User: The target is a bacterial orphan protein: MKYLLLIMLFSASTSFNAWANDEQNDELMLTIFLKHDQSKNLSEIKEILNNTNFYKHFPPEGATVESWKVMMGIGQVVTLRFPAALLPKVNLSIERYGWKAYSTEFYPTYNLYPIVKEEIKKARTNN

The starting minibinder is: DERAKKYVKQQEGIIRSLIKMGFPEKAKKIIEGYQESLKSGELEEDYAPLLKEMLKEAKKELKKV

A model of the two together, with the target as the first chain:
Amino acid sequence: MKYLLLIMLFSASTSFNAWANDEQNDELMLTIFLKHDQSKNLSEIKEILNNTNFYKHFPPEGATVESWKVMMGIGQVVTLRFPAALLPKVNLSIERYGWKAYSTEFYPTYNLYPIVKEEIKKARTNN
Amino acid sequence: DERAKKYVKQQEGIIRSLIKMGFPEKAKKIIEGYQESLKSGELEEDYAPLLKEMLKEAKKELKKV
């Protein structure tokens, strides 16, 4: 299943061009999983974040929050947009202030919906 | 230090993913950001050698594209 999804994304040459058109060459959109340690309750996590001043340092200046959601059973999912050169500060803020509370995973991201929206429109027009 | 190795491996993964997916200019900007962080002394002492080695290898990969 995951290889099928990769093949579908890789074969879409229009999505590569749309990604380049949708974002500035020097910007990165990054999705960050802040995965909850299941051995800790919410009160314990809040205490850790307060002690590290996590929200004072993350996201760092220069990063825009595109979305910040809970994925139930996993943790928080945050999508940031920022100049690619800012990545060291973004990741360091998580390492310094977040790793006591969370394990983390990082995925470069692009917005597929404008492409999909046009594909849906094409599929439903004059067909 | 395992913490430093984990941090550097995550940065390498992001850079290599961008190169592999055809975004070498974004990868180049990230590398430049880390080089600036190394020059300013912003990073912890045990991170710097691992970052320097990783950036050297990432630059090699970038030249292939």

Expert: The structures and binding effects described here, however plausible, are predictions rather than measurements.

User: Binder loop residue G22 has no lasting contact with the target. What does G22K do?

Expert: It is predicted to be tolerated, and the starting design remains the baseline. The lysine finds no steady partner either, which probably explains the lack of effect.

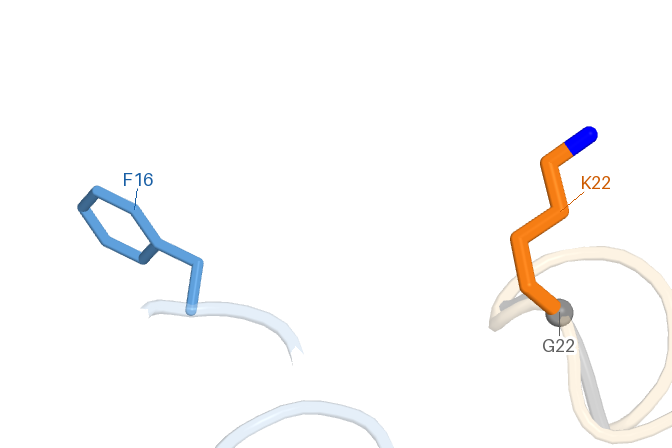
G22K is shown with target F16, with the old residue gray, the new one orange and the target blue. The close-ups each come from a single predicted structure, whose polar contacts are dashed; the discussion ignores those that don't recur across predictions.

User: What about I14F? In the binder's first helix, I14 rests against target L87 and F106.

Expert: Predicted affinity falls, so I14 stays. The variant cannot be placed reliably on the target, leaving no contacts to interpret. The ring may be too bulky for this hydrophobic site.

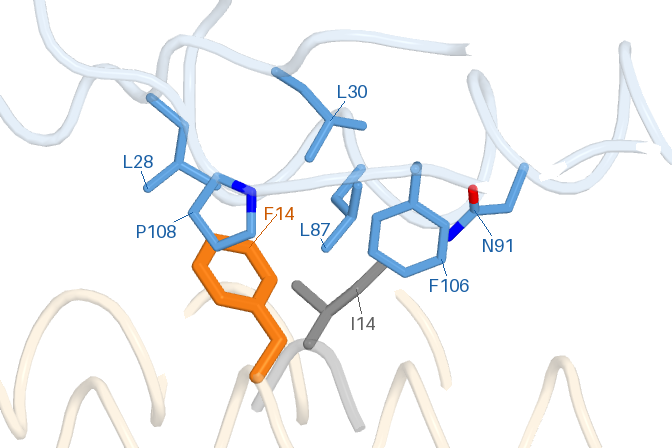
I14F is shown with target residues including L87, F106 and P108.

User: Binder F23 touches target W19, and binder E42 makes a backbone hydrogen bond to target R96. How do the loop substitutions F23Y and E42D fare together?

Expert: Predicted affinity holds level, and neither is kept. Y23 meets target Y110, while D42 only grazes target L92. A new salt bridge between binder E44 and target R96 may offset the lost hydrogen bond.

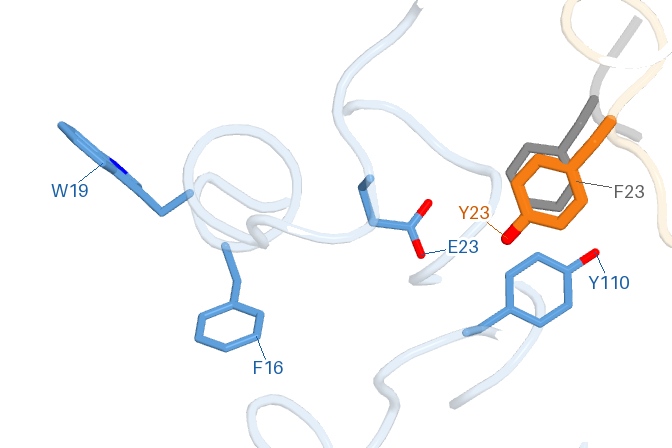
F23Y is shown with target F16, W19, E23 and Y110.

User: E25, in the binder's second helix, has no steady partner. What happens with E25R?

Expert: Predicted affinity rises sharply, and this becomes the baseline. R25 forms a salt bridge with target D26 and lies against target E23, hydrogen bonding to it through the backbone. Binder F23 and K26 also gain contacts with target D22. A positive charge probably suits this acidic stretch much better than a negative one.

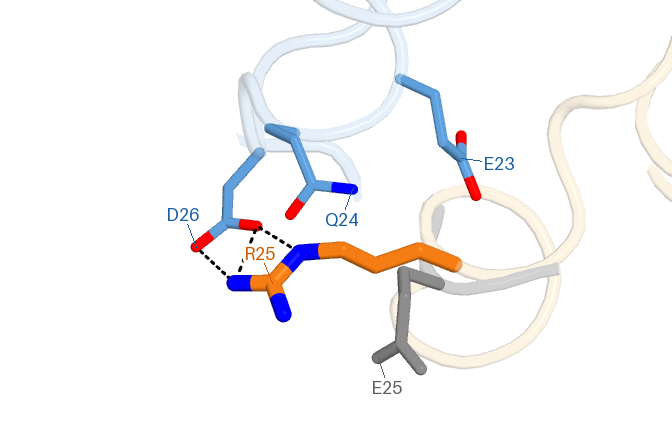
E25R is shown with target E23, Q24 and D26.

User: Further along that helix, Y34 leans on target P88. What about Y34F?

Expert: It is favored by the calculation and carried forward. F34 still meets P88, and binder R3 gains packing against target E95. The hydroxyl had no evident hydrogen bond to the target, so removing it may make burial beside the nonpolar proline less costly.

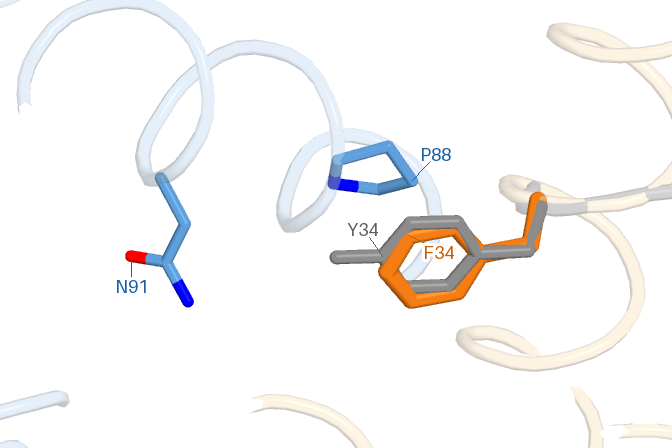
Y34F is shown with target P88 and N91.

User: And L43D, where the binder's loop leucine touches target L92?

Expert: This is predicted to be tolerated, leaving the baseline as it is. The aspartate only brushes L92, suggesting that the leucine contact contributes little.

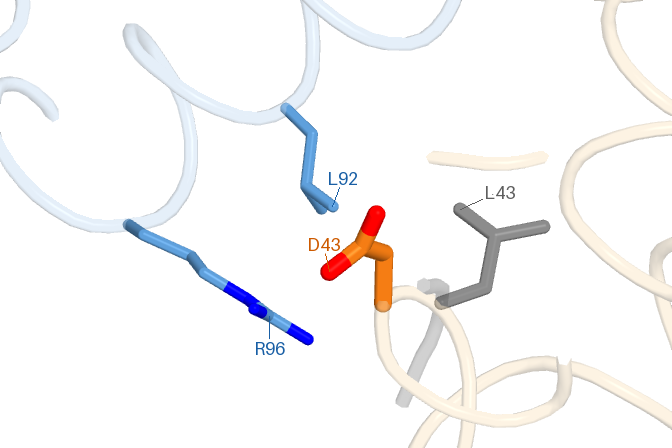
L43D is shown with target L92 and R96.

User: Binder K26 hydrogen bonds to the backbone of target D22, N25 and E27. How does K26Y do?

Expert: It is predicted to be severely damaging, so K26 stays. The tyrosine lies along target D26, E27 and L28 but keeps only the E27 hydrogen bond, and binder M21 and F23 lose target W19. A ring seems a poor replacement for a charged amine that can engage several backbone carbonyls.

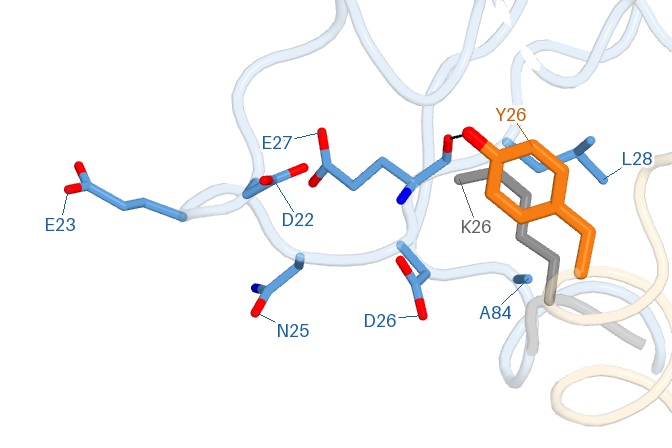
K26Y is shown with target residues including D22, N25, D26, E27 and L28.

User: Binder I30 contacts target A84 and L87, while binder F34 contacts target P88. What if I30F is combined with the reversion F34Y?

Expert: Predicted affinity decreases steeply, and the pair is dropped. F30 meets target L87 and P88, and Y34 keeps P88, but binder I14 and L18 lose target L87 and L28, respectively. The larger residue at 30 may crowd its neighbors, adding to the likely cost of restoring the hydroxyl.

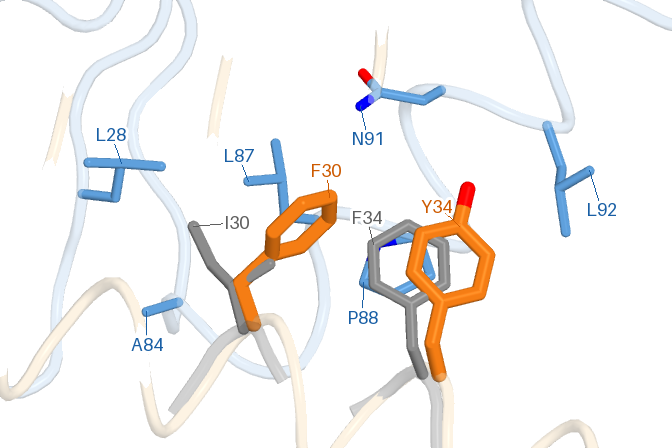
I30F and F34Y are shown with target residues including A84, L87 and P88.

User: What about L18I with E44K? Binder L18 sits against target L28 and P108, and binder E44 forms a salt bridge with target R96.

Expert: The calculation is indifferent, and the baseline stands. I18 keeps the same partners, while K44 pairs with target E95 instead. These appear to be even trades.

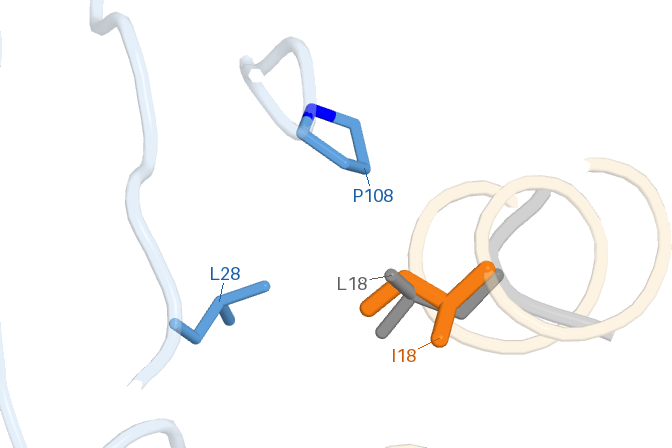
L18I is shown with target L28 and P108.

User: Binder R25 touches target E23 and Q24 and pairs with D26. What does R25I do?

Expert: It is disfavored by the calculation, so R25 remains. Isoleucine makes no lasting target contact, and binder M21 loses target W19. This supports the idea that the position benefits from a long, positive side chain.

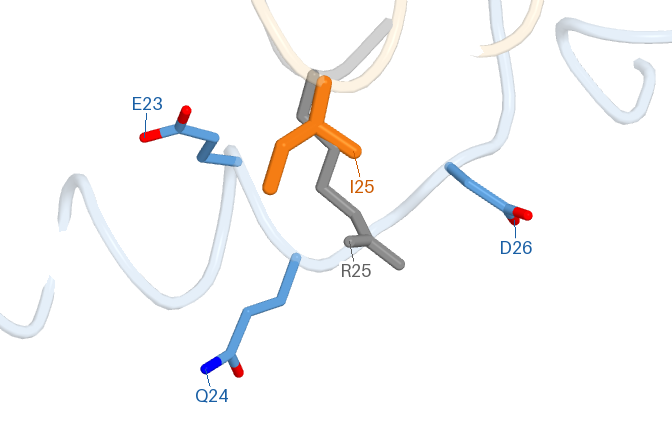
R25I is shown with target E23, Q24 and D26.

User: Binder K29 only skims target D26, A84 and A85. How does K29F fare?

Expert: Predicted affinity is essentially unchanged, and the substitution is not kept. The ring settles against target D26 and A84, but that closer contact brings no evident benefit.

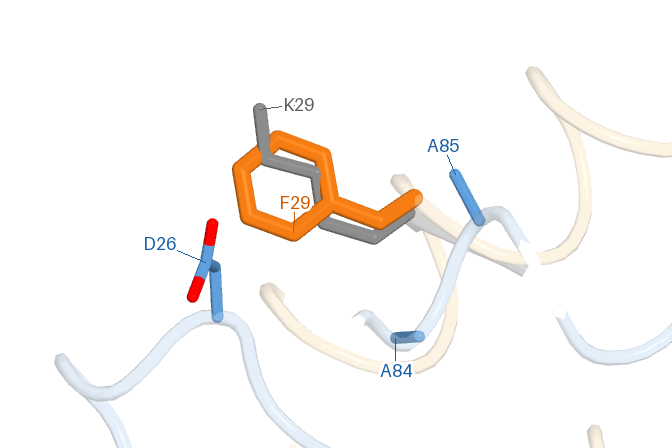
K29F is shown with target D26, A84 and A85.

User: And I14L with R25M? Binder I14 contacts target L87 and F106, and R25 has its salt bridge to target D26.

Expert: Predicted affinity falls a long way, and both are discarded. L14 keeps its partners and adds target P108, while M25 retains target E23 but cannot form the salt bridge. The lost charge is a likely contributor, though its effect cannot be separated from that of I14L.

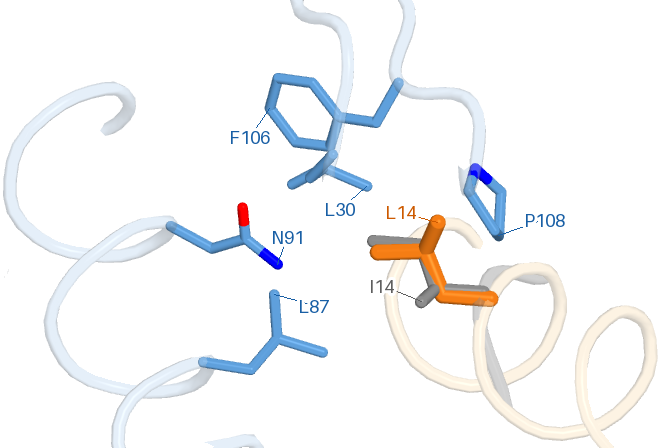
I14L is shown with target residues including L87, F106 and P108.

User: Binder M21 contacts target W19, including through a backbone hydrogen bond, and binder G33 scarcely reaches target A85 and P88. What do M21Y and G33F do?

Expert: The pair is predicted to be damaging and is set aside. F33 lies against target A84 and A85, but Y21 largely loses W19, and contacts with the acidic stretch rearrange. Either larger side chain could be responsible.

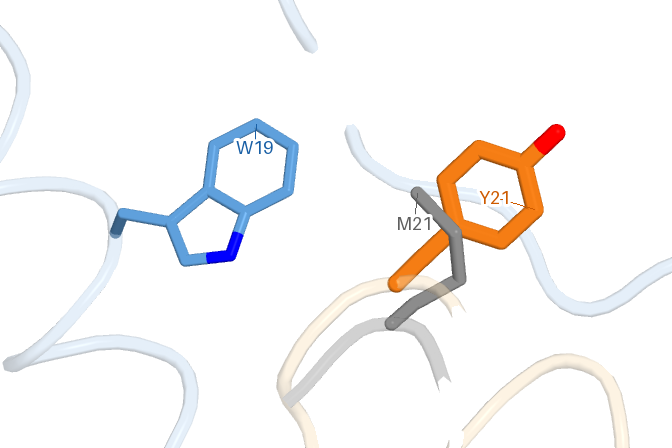
M21Y is shown with target W19.

User: What about S17T with K29L? Binder S17 grazes target P108, and K29 lightly touches target D26, A84 and A85.

Expert: Predicted affinity increases, and both join the baseline. T17 rests on target P108, and L29 on target D26 and A84. Modest nonpolar additions probably improve the fit. Neither is tested alone, and F29 reached the same partners without benefit, so the contacts at 29 are not a full explanation.

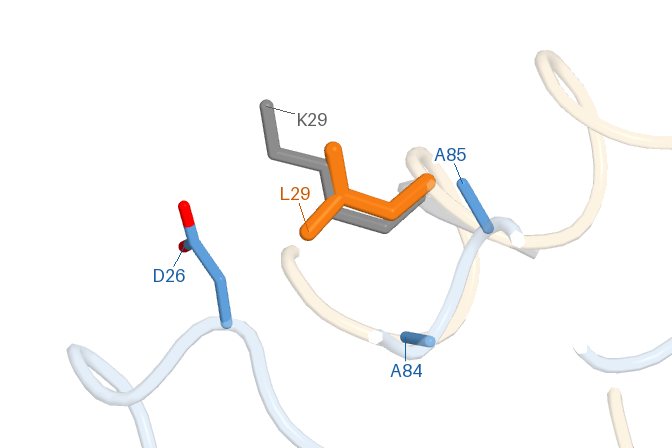
K29L is shown with target D26, A84 and A85.

User: Binder R25 pairs with target D26, while binder K26 pairs with target D22 and bonds to the nearby backbone. How do R25T and K26R fare?

Expert: The calculation strongly disfavors this variant, so the baseline holds. R26 keeps the D22 salt bridge and bonds to the backbone of target N21, N25 and E27, but T25 has no steady partner. Losing R25 is the likelier cause, although K26R may contribute.

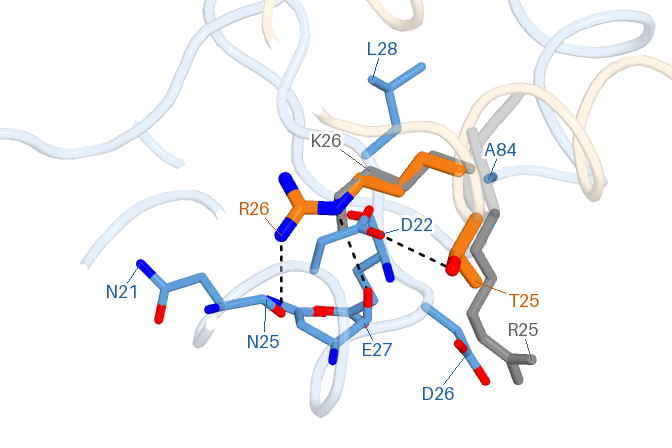
K26R and R25T are shown with target residues including N21, D22, N25, D26 and E27.

User: Binder Y7 lies against target N91, L92 and E95, and binder I30 against target A84 and L87. What happens with Y7F and I30A?

Expert: The combination is predicted to be advantageous and becomes the baseline. F7 keeps those partners and adds target W99, while A30 retains only L87. Binder I14, F23 and F34 gain target L30, Y110 and L87, respectively, although binder M21 loses packing with target W19. Trimming these side chains may let the helices seat more closely, but neither substitution can be credited alone.

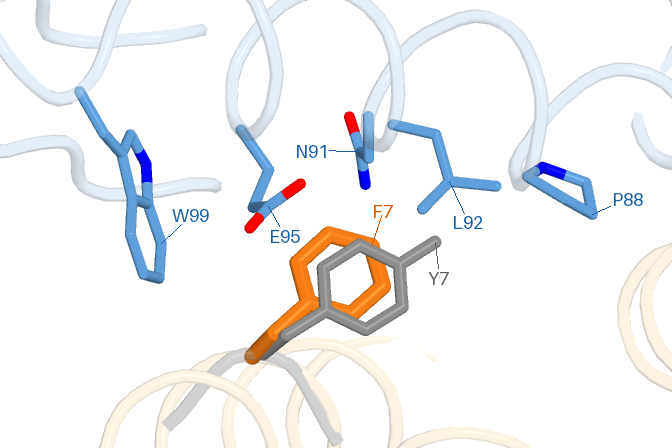
Y7F is shown with target P88, N91, L92, E95 and W99.

User: With binder F7 now touching target N91, L92, E95 and W99, what does F7M do?

Expert: Predicted affinity decreases, so F7 stays. Methionine keeps target N91 and E95 but misses L92 and W99. A broad aromatic ring probably spans this patch better than a slender, flexible chain.

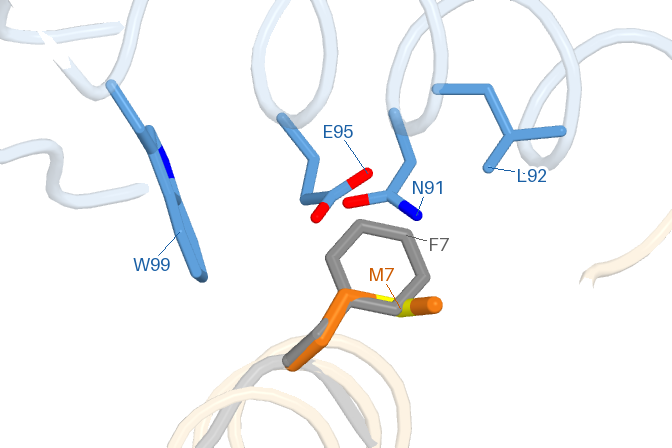
F7M is shown with target N91, L92, E95 and W99.

User: And D1S with E44P? Binder D1 has no steady partner, while binder E44 pairs with target R96 but sits near the like charge of target E95.

Expert: They are predicted to be tolerated and are not carried forward. Neither new residue engages the target consistently. Losing an attraction and a repulsion together may roughly cancel out.

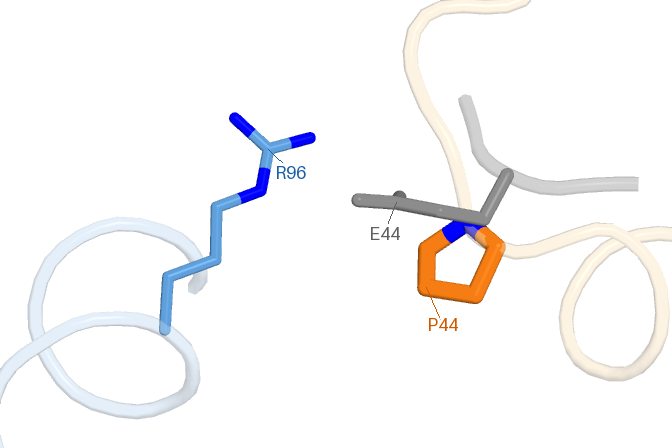
E44P is shown with target R96.

User: Which design comes out best overall?

Expert: It carries Y7F, S17T, E25R, K29L, I30A and Y34F, has a confidently modelled interface, and is strongly favored over the start by the calculation: DERAKKFVKQQEGIIRTLIKMGFPRKAKLAIEGFQESLKSGELEEDYAPLLKEMLKEAKKELKKV

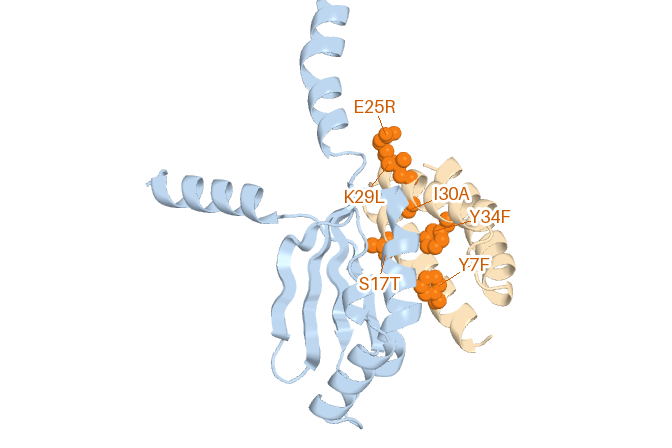
The final complex is shown with the target pale blue, the binder pale orange and the changed side chains as orange spheres.

User: What does this target want from a binder?

Expert: The predictions favor positive charge facing the target's acidic stretch: binder R25 to pair with target D26, the clearest single gain, and binder K26 to hydrogen bond with the adjacent backbone.

They also favor closely fitted nonpolar contacts. On the binder, that means phenylalanine at 7 against target L92 and W99, phenylalanine at 34 against target L87 and P88, and aliphatic residues at 14 and 18 on the patch around target L28, F106 and P108. Binder T17, L29 and A30 are favored too, though only tested in combinations. Binder R3, Q10, Q11 and Y47 supply polar contacts to target E95, T104 and N91, but their importance is untested.

The predictions argue against giving up the charge at binder 25 or 26, placing phenylalanine at 14, or replacing the ring at 7 with methionine. Less certainly, they disfavor a ring at 30, or rings at 21 and 33 together. The loop substitutions tried at 22, 23 and 42 to 44 make little predicted difference.